Minibinder variants against a bacterial flavin reductase

Target, bacterial flavin reductase: MKFEKIDPKSVAENSAKLIGSDWMLVCAGDRGGFNMMTASWGAFGFMWNMPAFFVFVRPSRYTYEFMESRDFFTVNILPESRRDALNICGSRSGRDCDKAAAAGLTPEFTENGVYFAEARLVFECRKAYSQMMEAGSFADKTLVEKWYAASDFHKMYVGVVERALAAK

Starting minibinder: MKSKKERYEELEKKAKKFAKKLIEAVEEKVKKKYPNAKVFPIDDDGGIAHVYVNGKLVEQYYLYKGKLKKEKI

A model of the two together, with the target as the first chain:
């Protein structure tokens, strides 16, 4: 499990592919407890003159509790050979099982958070802004009907990237 | 009066119940066409169930007003 620190701006991959096709694990917590979930919606970009990740979590998810109580979260991009882990983490709740063990994921603990040794890219993000999405902010109301029929809107978390790691 | 933790647990129970309903409906719908399919929901997508055959995503579905709808891959 070896990583090198990289400049987040050096990530050459299309962010829509990284997120929408490769998917990501969003993880928050520490040695005392952590959880993660699979996310396929989000953004990687630039804000406040810093690289930033925009991640979205529904309050109904166990990970939401960790995102609310921690200052940091990680984004973990896995190699294609580990798609199985993304399916497990996206379909099961950490309330019901140890998702890291079930998915064969090894937590690496830092001063600020938790990332996974099986990742090919890791982004350690400090939460800088959050906002609950609301129906009144949707210009296209069909998105509310399709994705938020139960009024279960995502909370958006914007994290500035303080460290990026690439698997060697 | 419910604690913050109790509210989160109630929300997750509702989401699991929804996910189970979605998975079962999709499994029933695709079982003849794909008898060996594995069906997984991805909750961050708003309750889309993904149908995998031999490790490949072949179809995906969501519930809208109680009815299954096919979502373009």

All structures and effects on binding are computed with a model rather than measured.

1. The binder is modified through Tyr52Gly, and its predicted affinity for the target holds steady. Tyr52, on strand 2, only grazes target Trp23, Arg83 and Asn87, and glycine keeps no lasting contact. On strand 1, binder Phe40 shifts from target Ser91 to Trp23, and binder Ile42 picks up target Thr38 and Ala39. The tyrosine ring seems to contribute little here. The starting design remains the reference.

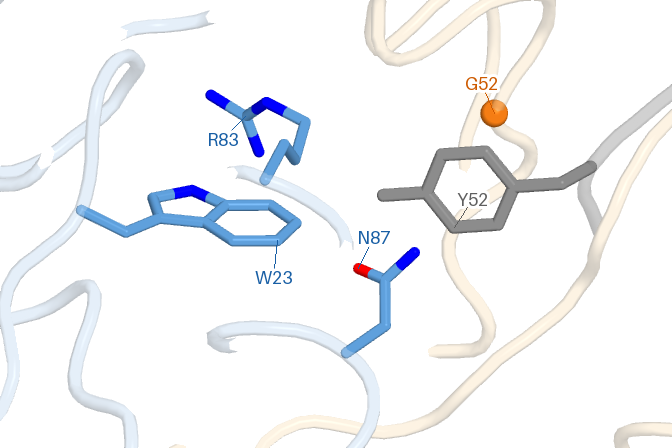
Tyr52Gly beside target Trp23, Arg83 and Asn87, with the old side chain in gray, the new residue in orange and target residues in blue. Each close-up shows one of several predicted models, with close polar atoms joined by dashes; the text counts only contacts that most of the models share.

2. According to the structural model, Lys16Arg leaves binding unaffected. Either side chain reaches from helix 1 to form a salt bridge with target Asp96, so the two positive groups appear interchangeable. Binder Phe40 loses its contact with target Ser91 at no evident cost. The reference keeps Lys16.

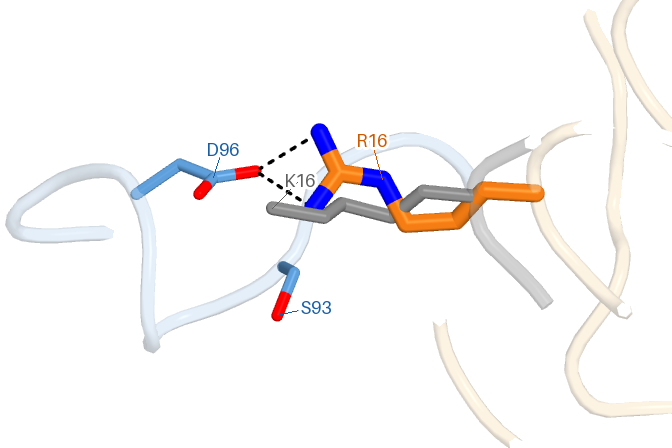
Lys16Arg with target Ser93 and Asp96.

3. Predicted binding after Leu11Asn and Ile42Leu is about the same. On helix 1, Leu11 rests against target Pro59 and Ser60, while the polar Asn11 keeps only Ser60. On strand 1, Leu42 gives up the isoleucine's contact with target Trp23 and merely brushes Gly90. Binder Asp43 also loses its salt bridge to target Arg61, and binder Asp44 its hydrogen bond to the target Ser40 backbone. The contacts do not explain why these losses are tolerated. Neither mutation is kept.

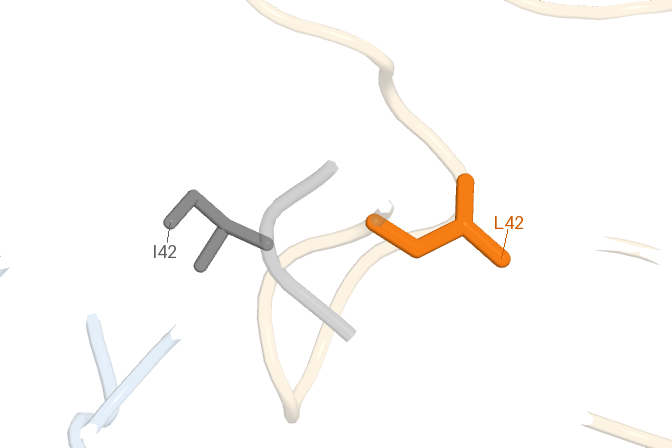
Ile42Leu, with the old binder laid onto the new pose and no target residue near enough to draw.

4. Asp44Thr in the binder is predicted to be on par with the reference. Asp44, in the loop between strands 1 and 2, lies against target Ala39 and hydrogen-bonds to the Ser40 backbone, while its own backbone bonds to target His154. Thr44 instead lies against target Met37 and Thr38, bonds to the Thr38 backbone and uses its own backbone to reach target Arg58. One set of contacts apparently replaces another of similar worth, and the reference stands.

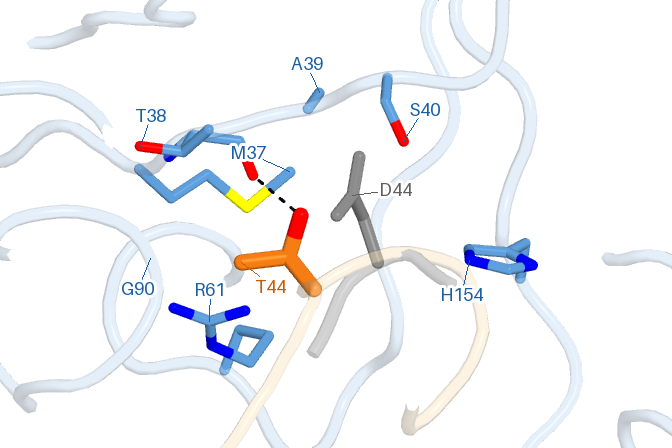
Asp44Thr among target Met37, Thr38, Ala39, Ser40 and His154.

5. Benchmarked against the reference, the variant with Tyr8Arg and Ile48Leu ranks higher for predicted binding. On helix 1, Arg8 preserves the tyrosine's packing against target Tyr64 and Glu65. It adds a salt bridge to Glu65 and hydrogen bonds to the backbone of target Pro59 and Arg61, though it approaches the like charge of target Arg95. On strand 2, Leu48 touches target Trp147 as isoleucine does. Arginine's charge and hydrogen-bond donors offer a plausible explanation, but this variant alone cannot separate the two mutations. Both enter the new reference.

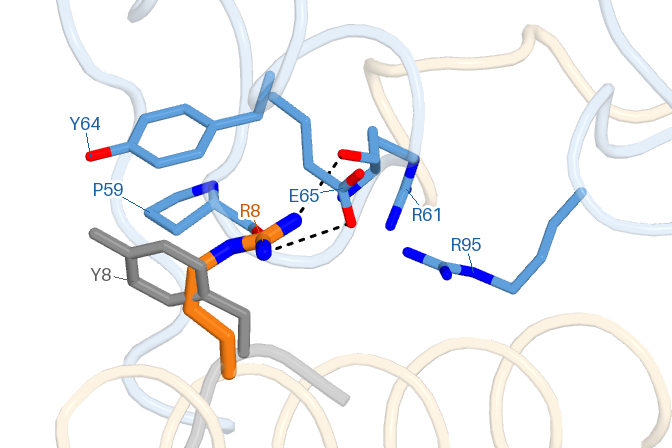
Tyr8Arg with target Pro59, Arg61, Tyr64, Glu65 and Arg95, the old binder laid onto the new pose.

6. The binder is modified through Leu11Phe and Phe40Gln, and its predicted affinity falls. The bulkier Phe11 keeps target Asp152 but exchanges Ser60 for Ser151. Gln40 lies against target Ser91, whereas Phe40 meets Asn87. Binder Glu12 stops packing against target Arg95, while binder Tyr52 gains a hydrogen bond to target Asn87. Either a poorer fit on the helix or removal of the strand's aromatic ring could be responsible. Both mutations are dropped.

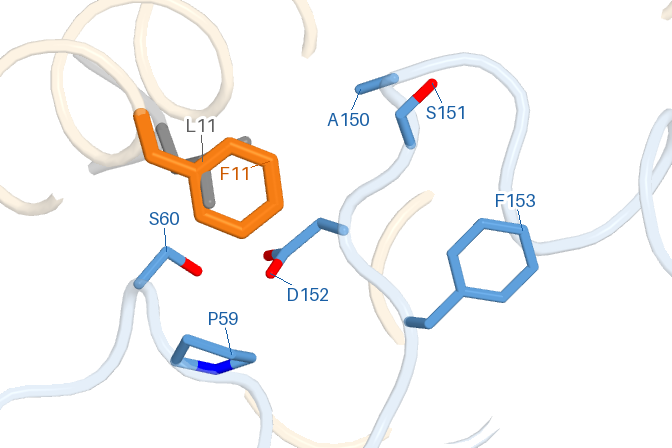
Leu11Phe with target Pro59, Ser60, Ser151 and Asp152.

7. According to the model, Asp45Glu leaves binding essentially unchanged. In this loop position, both acids hydrogen-bond to target Ser40, rest against Trp41 and bond through their backbone to Arg58. Neighbouring binder Asp44 loses a salt bridge with target Arg61 and gains contact with Ala39. The site seems to accommodate the extra methylene when the acidic group is retained. Asp45 stays in the reference.

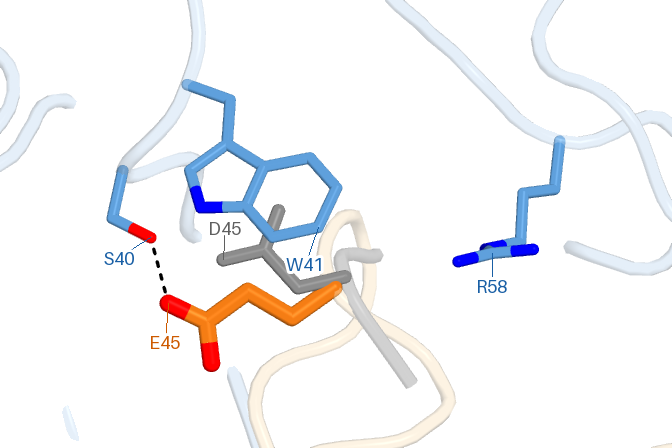
Asp45Glu with target Ser40, Trp41 and Arg58.

8. Predicted binding after Asp44Gly is stronger. The aspartate's packing against target Met37 and Arg61 disappears, along with its salt bridge to Arg61. Gly44 instead makes a backbone-to-backbone hydrogen bond with target Thr38 and also bonds to His154. Around it, binder Ile42 gains contact with target Ala39, binder Asp45 settles against target Ser40, and the binder Gly46 backbone bonds to target Arg58. Glycine's small size and flexibility probably let the whole loop sit closer. This variant becomes the reference.

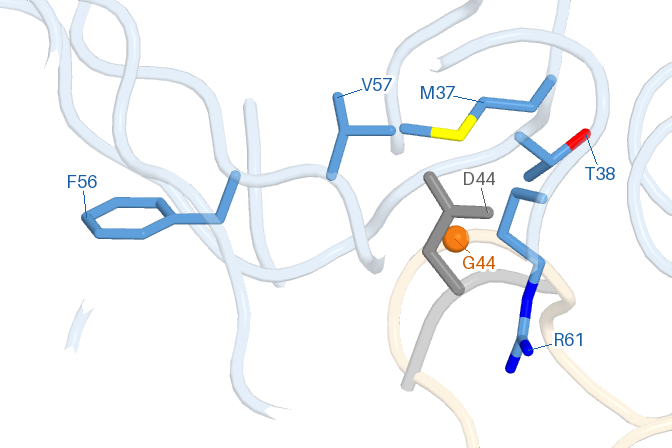
Asp44Gly with target Met37, Thr38, Phe56, Val57 and Arg61.

9. With Ala15Asp and Leu48Asn, the binder is expected to be on par with the reference. Ala15 on helix 1 has only marginal contacts; Asp15 forms a salt bridge with target Arg61 but sits near the negative Asp152. Asn48 maintains the contact with target Trp147. Meanwhile, the salt bridges from binder Arg8 to target Glu65 and from binder Lys16 to target Asp96 are lost. The electrostatic gains and losses may cancel. Neither mutation is carried forward.

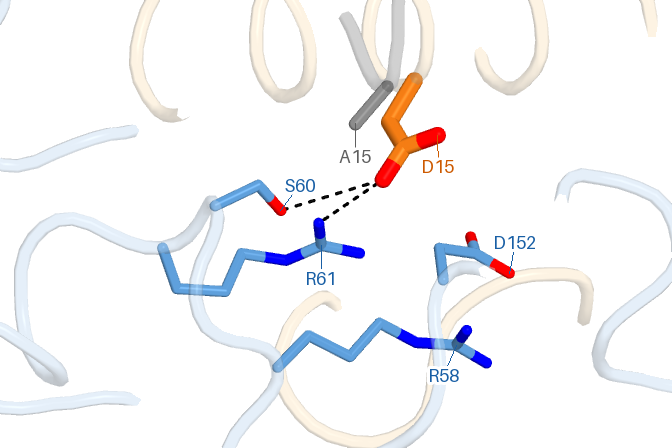
Ala15Asp with target Arg58, Ser60, Arg61 and Asp152.

10. Compared with the reference, the Gly44Leu variant ranks lower for predicted binding. The glycine's backbone hydrogen bonds to target Thr38 and His154 vanish, and leucine lies against target Arg61, Ser91 and Ser93 instead. Binder Ile42 and Asp45 both leave target Ala39, and binder Asp43 loses its packing against target Gly90. The large side chain appears to displace the loop, at a cost that a new salt bridge from binder Asp45 to target Arg58 does not repay. Gly44 is retained.

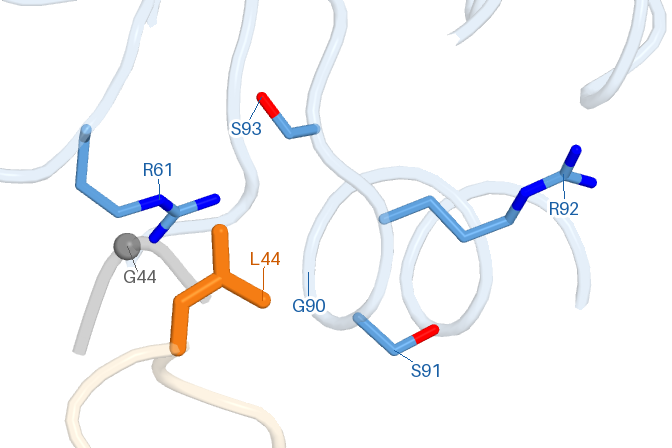
Gly44Leu with target Arg61, Gly90, Ser91, Arg92 and Ser93, the old binder laid onto the new pose.

11. The binder is modified through Asp45Pro and Leu57Ile, and its computed affinity falls. Asp45 nestles against target Ala39, Ser40 and Trp41, hydrogen-bonds to the latter two, and bonds through its backbone to target Arg58 and His154. Pro45 only skims target Ser60 and Arg61, and binder Ile42 comes away from target Thr38 and Ala39. On strand 3, Ile57 reaches target Trp23, where leucine has no lasting contact. Proline's rigid ring and lack of an amide hydrogen plausibly disrupt the loop, although its effect is not isolated. The reference is unchanged.

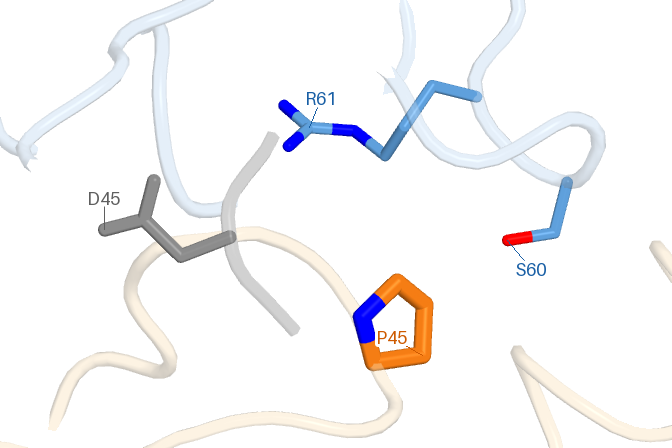
Asp45Pro with target Ser60 and Arg61, the old binder laid onto the new pose.

12. According to the structural model, Asp43Leu increases binding. This loop position gives up a salt bridge and a backbone hydrogen bond to target Arg61, but keeps its backbone pairing with target Gly90. Leucine now packs against target Arg61 and Ser91. A nonpolar side chain may suit this spot because it can cover the arginine without the cost of stripping water from a carboxylate. The gain comes even though binder Gly44 loses its bond to target Thr38. Leu43 joins the reference.

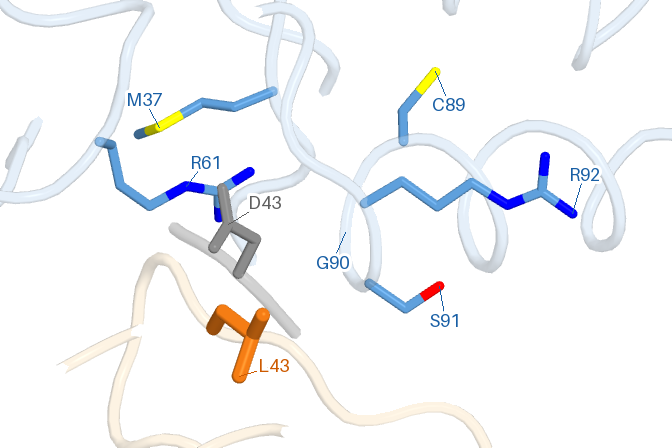
Asp43Leu with target Met37, Arg61, Gly90 and Ser91.

13. Predicted binding after Pro41Asn and Gly46Ile is far weaker. Pro41 on strand 1 rests against target Ser91, which Asn41 scarcely reaches. In the loop, Ile46 presses against target Trp41, where glycine makes only glancing contact. Farther away, binder Arg8 loses its hydrogen bond to target Pro59, and binder Leu11 leaves target Asp152. Proline and glycine both have unusual backbone preferences, so replacing them may distort this segment, but the large drop cannot be assigned to either one. Both mutations are discarded.

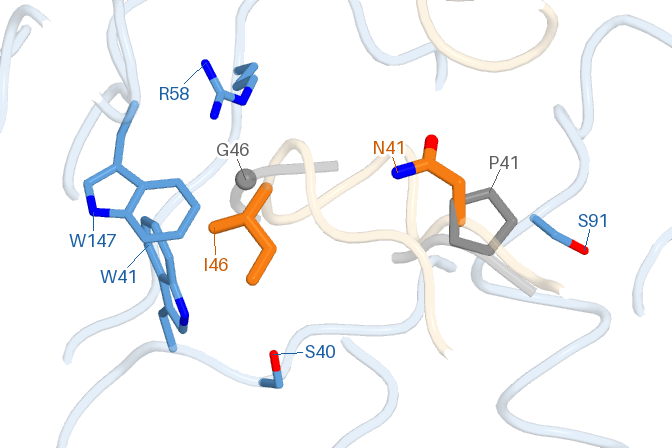
Gly46Ile and Pro41Asn with target Ser40, Trp41, Arg58, Ser91 and Trp147.

14. Arg8Tyr is predicted to give a poorer binder than the reference. Tyrosine still lies against target Tyr64 and Glu65, but lacks the salt bridge to Glu65 and the hydrogen bonds to the backbone of target Pro59 and Arg61. Because binder Leu48 remains in place, this reversal isolates position 8 and supports arginine as a source of the gain in variant 5. Its polar contacts appear to outweigh any repulsion from target Arg95. The reference keeps Arg8.

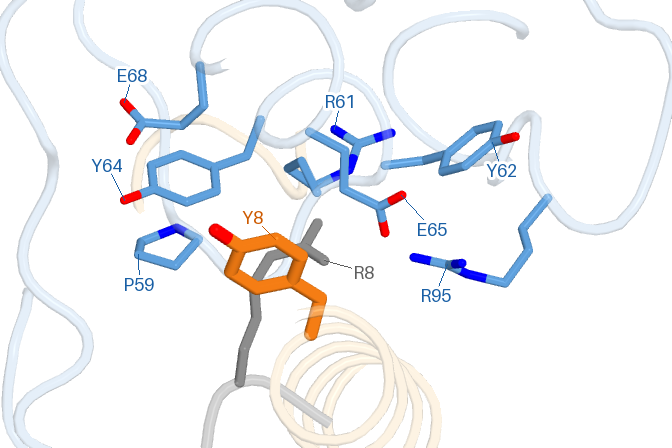
Arg8Tyr with target Pro59, Arg61, Tyr64, Glu65 and Arg95.

15. Set against the reference, the Tyr64Glu variant ranks about equally for predicted binding. The binder's Tyr64, on strand 3, hydrogen-bonds to target Glu145 and packs against Glu145 and Lys146. Glu64 has only faint contact with target Lys146, while binder Phe40 regains target Ser91. The tyrosine's interactions with this target helix seem dispensable. The mutation is not adopted.

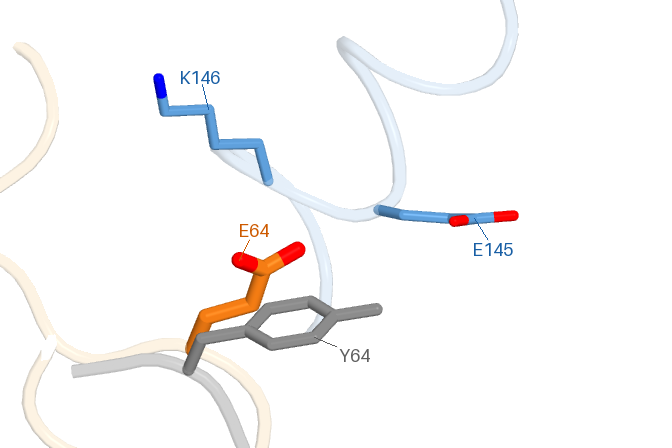
Binder Tyr64Glu with target Glu145 and Lys146.

16. The binder is modified through Glu12Asp, and its predicted affinity falls. Both acids form a salt bridge from helix 1 to target Arg95, but the shorter Asp12 loses contact with target Ser60 and sits near the like charge of Asp96 rather than Glu65. Binder Arg8 also loses its packing and hydrogen bond with target Pro59, and binder Leu11 leaves target Asp152 while gaining Pro59. Holding the salt bridge with a shorter side chain may shift the helix. Glu12 is retained.

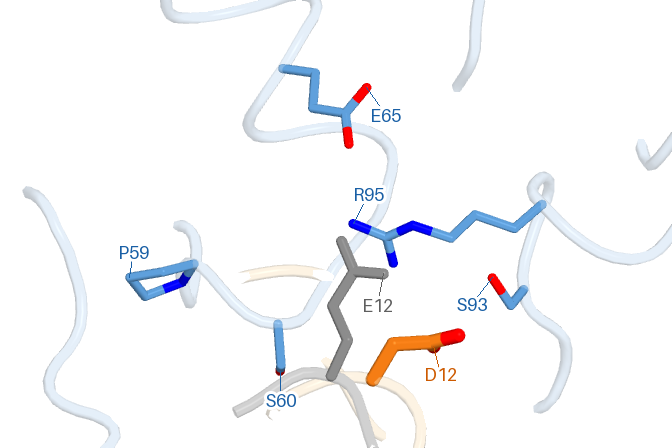
Glu12Asp with target Pro59, Ser60, Glu65, Ser93 and Arg95.

The best design overall is variant 12, which carries Tyr8Arg, Asp43Leu, Asp44Gly and Ile48Leu. It ranks far above the starting design for predicted binding, and its interface is modelled with confidence.

Final sequence: MKSKKERREELEKKAKKFAKKLIEAVEEKVKKKYPNAKVFPILGDGGLAHVYVNGKLVEQYYLYKGKLKKEKI

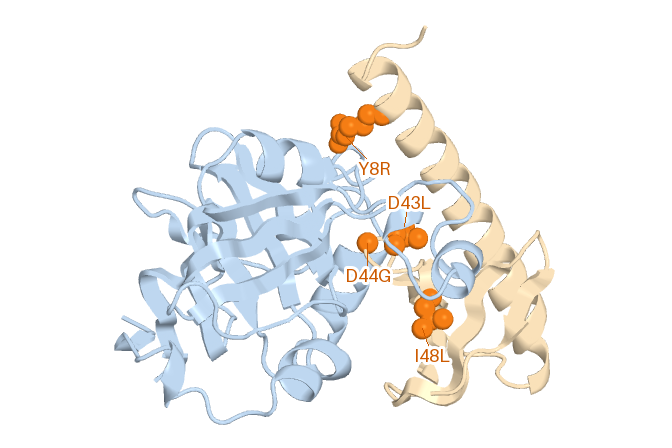
The final complex, with the target in pale blue, the binder in pale orange and side chains that differ from the start as orange spheres.

The predictions favor a binder that engages this target mainly through the loop after strand 1 and one face of helix 1. In the loop, they favor a nonpolar leucine at 43 against target Arg61 and Ser91, glycine at 44 with its backbone bonded to target His154, and an acid at 45, either aspartate or glutamate, against target Ser40 and Trp41. On the helix, they favor arginine at 8 to reach target Glu65 and the Pro59 and Arg61 backbone, and the full length of glutamate at 12 beside target Ser60 and Arg95. Lysine and arginine serve equally at 16, opposite target Asp96. Binder positions 48, 52 and 64 tolerate the substitutions tried.

The changes to avoid, by the same predictions, are a bulky leucine at binder position 44, tyrosine at 8 and aspartate at 12. Replacing Pro41 and Gly46 together is especially costly. Asp45Pro with Leu57Ile and Leu11Phe with Phe40Gln are also disfavored, although the share of each mutation within these pairs is unresolved.